Designing a nanobody against GreA

The target is transcription elongation factor GreA from the Patescibacteria group.

Target sequence: MSNNDTNKIELTKEGLEELQTELTQLKEQKLVAVIKRVAKAREYGDLSENAEYHSAKEEQEFIETRIEEIELIISRSVVVQNTRSKSNIGIGTTVIVSKKGSKEKKELKVVGEFEADPVLGKISVGSPLGEALVGKKKGDKAVFQAPAGEIEYTIVEIK

Starting nanobody, numbered sequentially along the chain: QVKLEESGGGLVQAGGSLRLSCAASGSTFSIYRMGWFRQAPGKEREFVADISRTGIFTYYADSVKGRFTIYRDNYKNTVYLQMNSLKPEDTAVYYCNAQSGFRQDEYWGQGTQVTVSS

Predicted complex (target, then binder):
């Protein structure tokens, strides 16, 4: 059997660049600062009762964990070019949708699994909504299951 | 709970080497940052080295950089401290430490004596 890694992670070019920027900031600024903070805290007393030491160690663990997470994502990433047709929805596509029974329109961007940000309208291709949108065209309906029940969108525009 | 058992201490001549081991039992070893501290008589316990849960990040006290190496084997639930170019100043009881910042768990071993003769 081949040694194919089935855990490939699709990213937009923008998404990869954002992760690389965060990684640099974590490694060159935040980790350096927290290591100094830990060393300084060790100088000021009994470690078991040193709240600053424990707080700094928590921050160190968070930063290290995030660095490891980002490095793993990048090492398994495949950049998906934004080659979207205005007729088809895929990763990198921005769409305008209208929910059934509503006149309000929403702008959504379909992104890779690790780029999702619902507050910014970035919808994971692996989510129920993302799966319902991929491959659709203007005028199509996307129906998916959400915790509150079935939801239907109509695709108003593919930008 | 995590139980930590140190071994590998002893008497060694200056310039010599020792490898300390700390075997963990009772809980998932791989979620803990592991470390070594030491305490000489009449002194406060001091940091020697630690290693992140995955082993990717290692940190050393300035006094031991270049001479000591920390590493871990998550299959054996063991952390090691390779101590080379030992000096009389390295004489202390060495303690293994396991900690998780978010769980606020911290465990210590009973210690192993290292004595470096001139």
């Amino acid at each position: 059997m081949s040694n194919n890694d089935t855990n490939k992670i699709e990213l937009t070019k923008e998404g990869l660049e954002e992760l690389q920027t965060e990684l640099t900031q974590l490694k060159e600024q935040k980790l350096v600062a927290v290591i100094k903070r830990v060393a300084k805290a060790r100088e000021y007393g009994d470690l078991s009762e040193n709240a600053e030491y424990h707080s700094a160690k928590e921050e160190q663990e968070f930063i290290e964990t995030r660095i490891e997470e980002i490095e793993l994502i990048i090492s398994r990433s495949v950049v998906v070019q934004n080659t979207r047709s205005k007729s088809n929805i895929g990763i990198g596509t921005t769409v305008i949708v209208s929910k059934k029974g509503s006149k309000e329109k929403k702008e959504l961007k379909v992104v890779g699994e690790f780029e999702a940000d619902p507050v910014l309208g970035k919808i994971s291709v692996g989510s129920p909504l993302g799966e319902a949108l991929v491959g659709k065209k203007k005028g199509d309906k996307a129906v998916f299951q959400a915790p509150a029940g079935e939801i239907e969108y109509t695709i108003v525009e593919i930008k | 709970q995590v139980k930590l058992e140190e071994s590998g201490g002893g008497l060694v001549q200056a310039g010599g080497s020792l490898r300390l081991s700390c075997a963990a039992s009772g809980s998932t070893f791989s979620i803990y940052r592991m470390g070594w501290f030491r305490q000489a008589p009449g002194k406060e316990r001091e940091f020697v080295a630690d290693i992140s849960r995955t082993g990717i990040f290692t940190y050393y006290a300035d006094s031991v950089k270049g001479r000591f190496t920390i590493y871990r084997d998550n299959y054996k639930n063991t952390v090691y401290l390779q101590m080379n170019s030992l000096k009389p100043e390295d004489t202390a009881v060495y303690y293994c430490n396991a900690q998780s910042g978010f769980r606020q768990d911290e465990y210590w071993g009973q210690g192993t004596q290292v004595t470096v003769s001139s």

All structures and outcomes here are computed, not measured, with each edit's effect inferred from how a predicted interface scores.

Q: How does the starting design respond to F57Y/Q104G, in CDR2 and CDR3?

A: The variant scores far below the start, which remains the running best. Originally, binder F57 packs against the target's L31, E64, I67 and E68, and binder Q104 hydrogen-bonds to target E58. The variant has no reliable pose. Tyrosine's hydroxyl may suit that partly greasy patch poorly, but glycine also removes a polar side chain, and the effects cannot be separated.

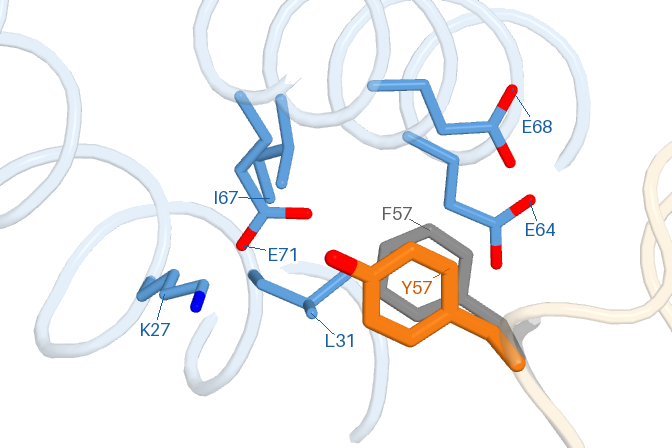
F57Y laid onto the starting pose near target L31, E64, I67 and E68, with the old side chain gray, the new one orange and target residues blue. The close-ups each come from a single predicted structure, whose polar contacts are dashed; the description keeps to bonds found in a majority of the models.

Q: What does S100N/G101P do in CDR3?

A: This design comes out ahead in the prediction and becomes the running best. Binder S100 only grazes target E61, and N100 makes no lasting contact. Binder G101's backbone hydrogen bond to E61 gives way to P101 packing against target K57 and E58. The binder's F102 also settles against E58, while its R33 and R53 gain salt bridges to E61. Proline may stiffen the loop in a useful shape, though neither edit is tested alone.

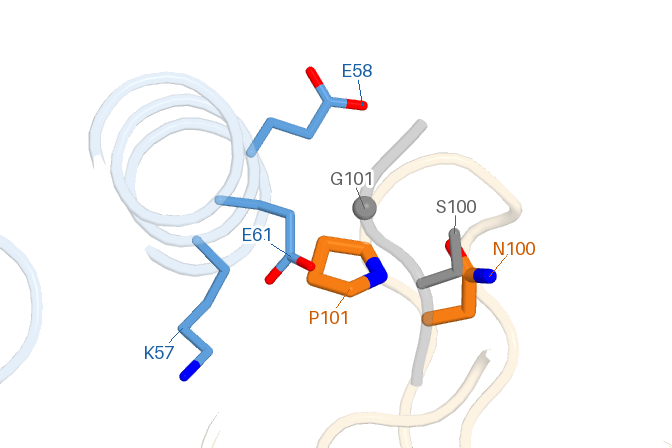
S100N/G101P beside target K57, E58 and E61.

Q: What about E106F, further along CDR3?

A: It is superior by the score and is carried forward. Binder E106 has no stable partner, whereas F106 packs against the target's loop residues L47 and S48 and its helical H54. Binder Q99 also gains a hydrogen bond to target Y53. The likely benefit is that a ring can cover nonpolar surface that the charged glutamate leaves unused.

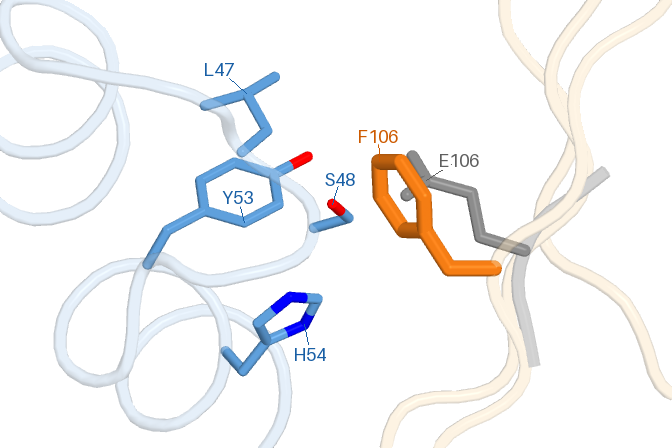
E106F with target L47, S48, Y53 and H54.

Q: How does R33S/I56V, in CDR1 and CDR2, compare?

A: It scores above the running best and takes its place. Binder R33 forms salt bridges with target E61 and E64 but also sits near the positive charge of target K57. The smaller S33 hydrogen-bonds to E61. Binder V56 rests on target E68 just as I56 does, and binder Q99 now packs against target Y53. Relief of charge repulsion may outweigh the lost salt bridges, although I56V could contribute too.

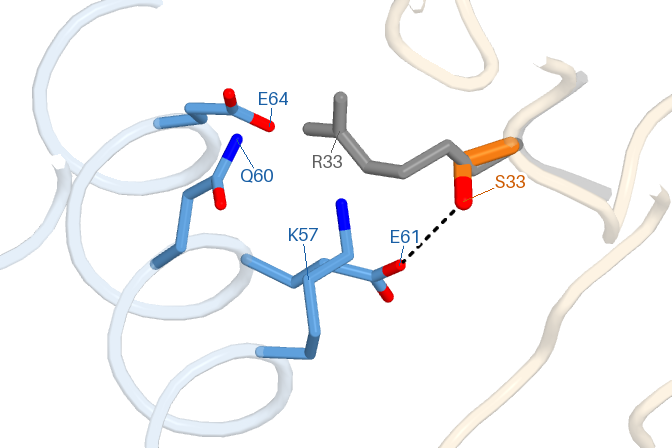
R33S near target K57, Q60, E61 and E64.

Q: What follows from S33E in CDR1 with D50L in CDR2?

A: The design falls far behind in the prediction and is dropped. In the running best, binder S33 hydrogen-bonds to target E61, and binder D50 forms salt bridges with target R42 and K57. The variant cannot be placed with confidence. Leucine offers no charge for those basic residues, and glutamate may repel E61, so either edit could be responsible.

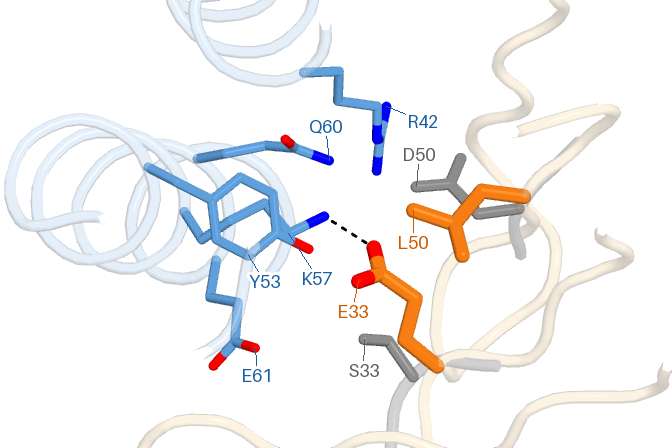
S33E/D50L among target R42, K57 and E61.

Q: How does F102H/F106S, both in CDR3, fare?

A: It is inferior by the score, so both phenylalanines stay. Binder F102 lies against target E58, E61 and F62. H102 hydrogen-bonds to the glutamates and still packs on E58, but leaves F62. Binder S106 loses F106's hold on target L47, S48 and H54. The binder's R53 gains packing on E61, while its S33 and P101 lose their contacts there. The new polar contacts apparently fail to repay the lost aromatic packing.

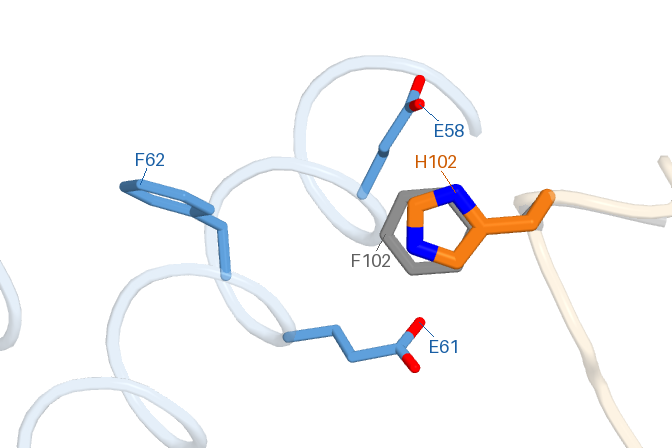
F102H next to target E58, E61 and F62.

Q: What is the effect of Q99M in CDR3?

A: The design scores about level with the running best, and Q99 is retained. Binder Q99 both hydrogen-bonds to and packs against target Y53. Methionine gives up the hydrogen bond but lies along target Y53, H54 and K57. Broader packing seems a fair exchange for the polar contact here.

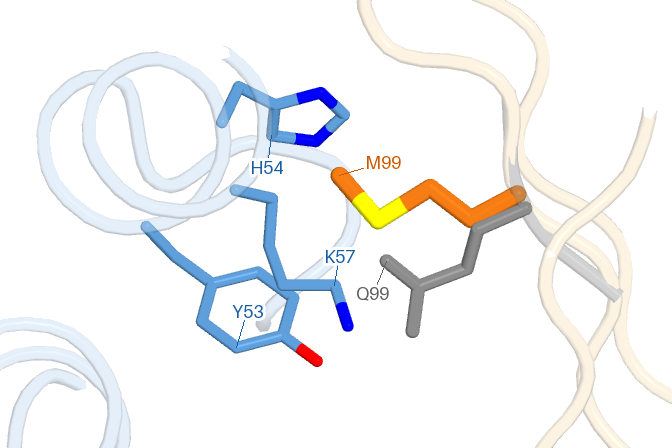
Q99M with target Y53, H54 and K57.

Q: Where does D50N/Y59V, in CDR2, land?

A: It lands far below the running best by the score and is set aside. Before the edits, binder D50 pairs with target R42 and K57, while binder Y59 packs against target I35 and hydrogen-bonds to target E64. No dependable pose emerges afterward. Asparagine keeps aspartate's shape without its charge, and valine lacks tyrosine's reach and hydroxyl. Either loss could matter.

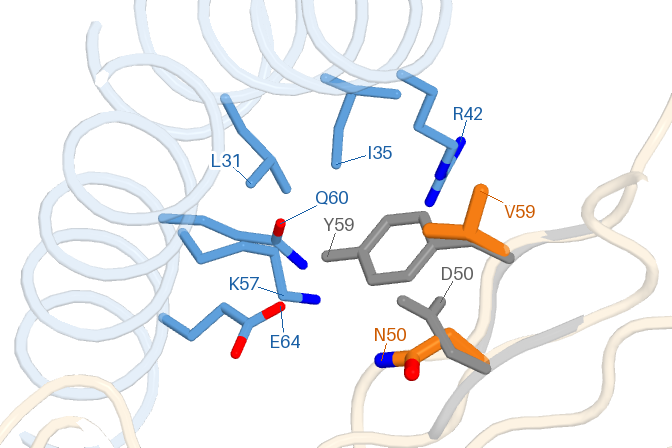
D50N/Y59V laid onto the earlier pose near target I35, R42, K57 and E64.

Q: What happens with F57E in CDR2 and F102V in CDR3?

A: This design is far inferior by the score and is not kept. The prediction settles on no convincing pose once the binder's F57 is gone from the target's L31/I67 patch and its F102 from beside target F62. Glutamate would bring negative charge close to target E64 and E68, and valine probably covers less surface than a ring. The blame cannot be divided.

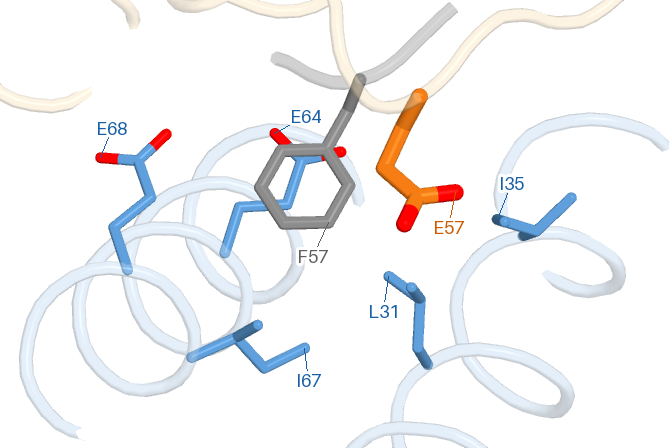
F57E near target L31, E64, I67 and E68.

Q: And S33W/T54R, in CDR1 and CDR2?

A: It comes out behind in the prediction, leaving the running best unchanged. Binder W33 packs against target E61 in place of serine's hydrogen bond. Binder R54 forms a salt bridge with target E68, replacing threonine's hydrogen bond and packing. Meanwhile, binder R53 loses its hydrogen bond to target T65, and binder P101 loses contact with E61. The larger side chains may be displacing their neighbours.

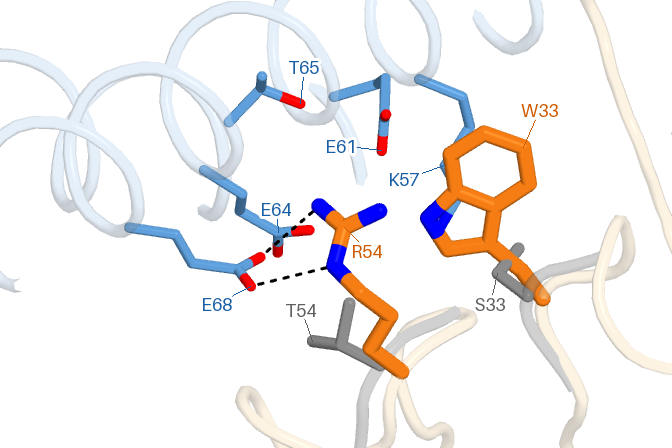
S33W/T54R with target E61, E64, T65 and E68.

Q: What does F57H do in CDR2?

A: It scores far below the running best, so F57 stays. Binder H57 still packs against target E64 and E68 and adds a hydrogen bond to E68, but it lacks phenylalanine's contacts with target L31 and I67. Because this is a single edit, it suggests that covering those hydrophobic residues matters much more than gaining a polar bond.

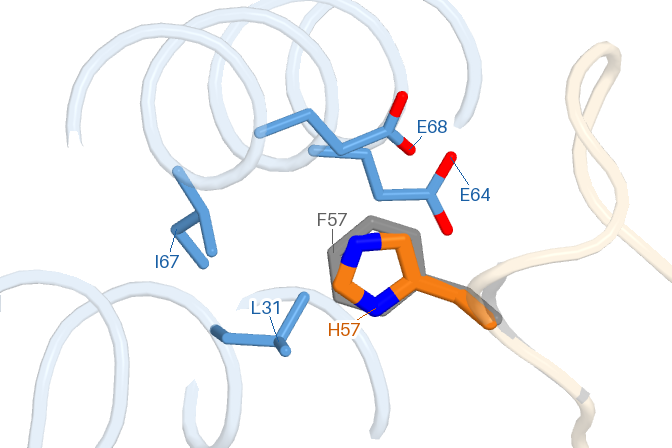
F57H beside target L31, E64, I67 and E68.

Q: How does S33N in CDR1 with F57G in CDR2 turn out?

A: The pair is far behind in the prediction and is discarded, with no trustworthy pose to inspect. Asparagine might in principle replace binder S33's hydrogen bond to target E61, but glycine has no side chain to cover target L31 and I67. Losing the binder's F57 is the likelier cause, though S33N may add to it.

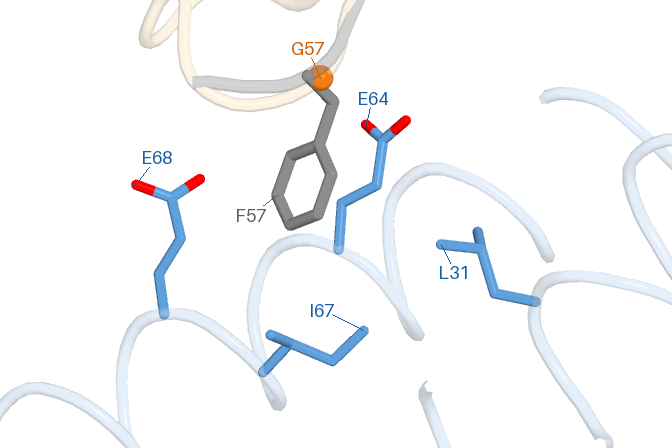
F57G laid onto the earlier pose by target L31, E64, I67 and E68.

Q: What comes of T54R/F57M in CDR2?

A: By the score it is far inferior, and the running best stands. Binder R54 packs against target E68 and swaps threonine's hydrogen bond for a salt bridge, while binder V56 loses its contact there. Binder M57 keeps F57's contacts with target E64, I67 and E68 but misses L31. A flexible hydrophobic chain may be a poor substitute for the flat ring, although T54R could share the cost.

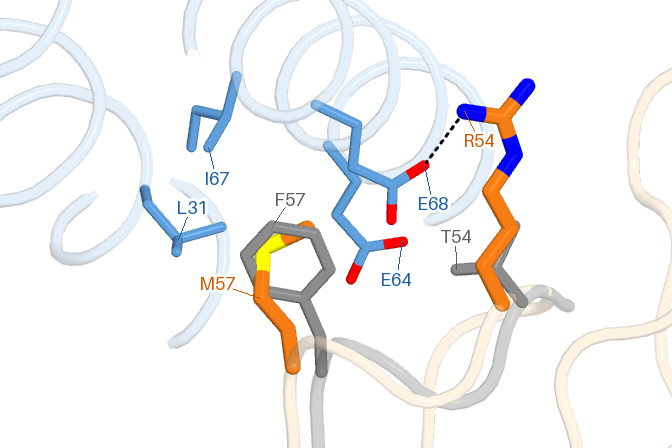
T54R/F57M near target L31, E64, I67 and E68.

Q: How does P101F in CDR3 perform?

A: It scores below the running best, and proline is kept. Binder P101 packs against target K57, E58 and E61, whereas F101 holds K57 and E58 but trades E61 for H54. Nearby, binder S33 loses its hydrogen bond to E61, binder Q99 its packing on target Y53, and binder F102 its contact with target F62. The bulky ring, or the loss of proline's rigidity, probably shifts the loop.

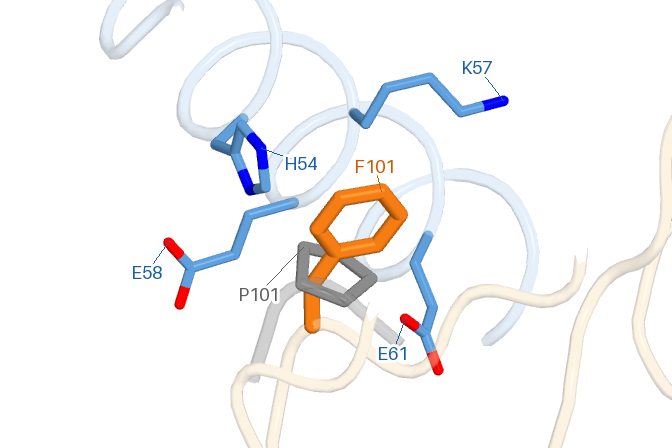
P101F with target H54, K57, E58 and E61.

Q: What does F57K bring in CDR2?

A: The design comes out far behind in the prediction and is not adopted. Binder F57 spans target L31, E64, I67 and E68, but with lysine there is no reliable pose. A positive charge could in principle pair with the glutamates, yet it apparently cannot replace a nonpolar ring against the leucine and isoleucine.

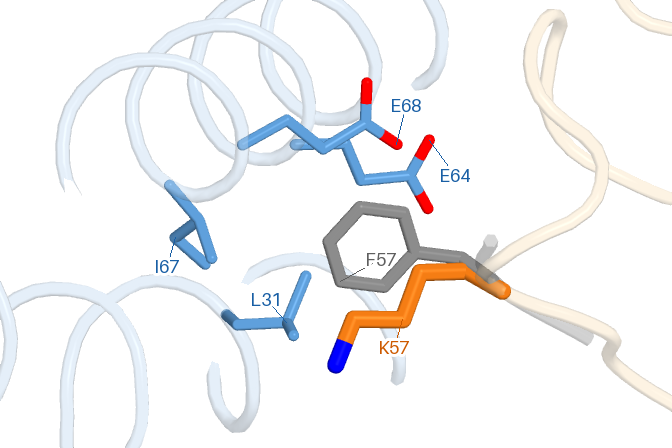
F57K near target L31, E64, I67 and E68.

Q: What about D50S in CDR2 with F102L in CDR3?

A: It scores far below the running best and is dropped, its placement on the target uncertain. Serine cannot reproduce binder D50's salt bridges to target R42 and K57, and leucine may fit less well than binder F102 against target E58, E61 and F62. Neither edit is isolated.

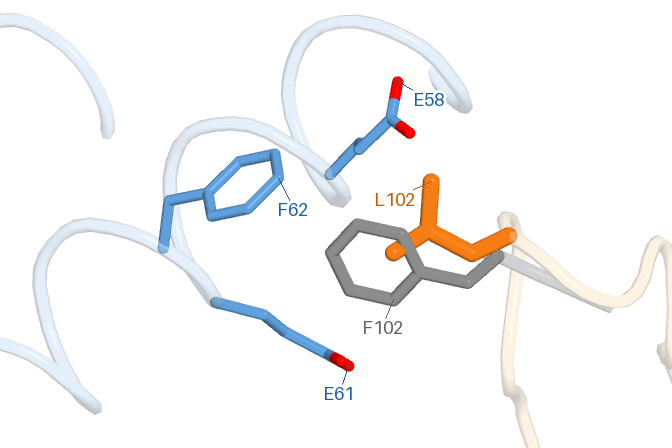
F102L laid onto the earlier pose beside target E58, E61 and F62.

The best design overall carries R33S/I56V/S100N/G101P/E106F. It scores far above the start, and its interface is predicted with confidence.

Final sequence: QVKLEESGGGLVQAGGSLRLSCAASGSTFSIYSMGWFRQAPGKEREFVADISRTGVFTYYADSVKGRFTIYRDNYKNTVYLQMNSLKPEDTAVYYCNAQNPFRQDFYWGQGTQVTVSS

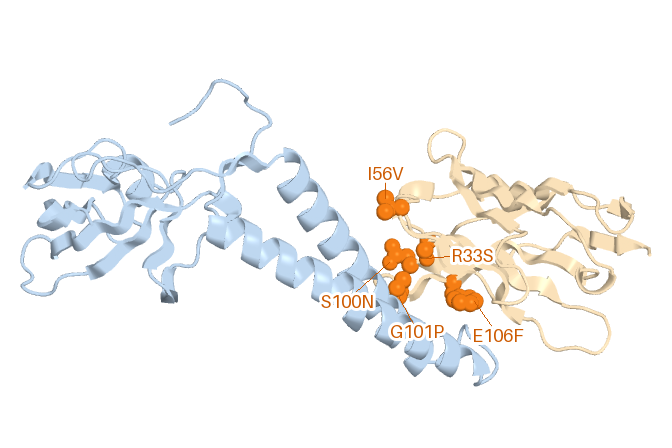
The final complex, with the target pale blue, the binder pale orange and side chains that differ from the start as orange spheres.

Against this largely helical site, the predictions most clearly favor phenylalanine at binder position 57, covering target L31 and I67. They also favor compact proline at binder 101 against target K57, E58 and E61, and phenylalanine at binder 106 over target L47, S48 and H54. Binder 99 accepts glutamine or methionine beside target Y53.

Evidence from paired edits is less direct. It favors a negative charge at binder 50 for target R42 and K57, phenylalanine at binder 102 by target F62, and a small polar residue at binder 33 for target E61. The binder's R53, T54, V56 and Y59 complete the modelled contacts with target I35, E61, E64, T65 and E68, while its framework F37 and F47 meet target L47 and R42, respectively.

The predictions argue against polar or charged replacements for the binder's contacting phenylalanines, against neutralizing its D50, and against bulk at its positions 33, 54 and 101. Although this surface is rich in glutamate, an added hydrogen bond or salt bridge does not compensate in these models when existing packing is lost.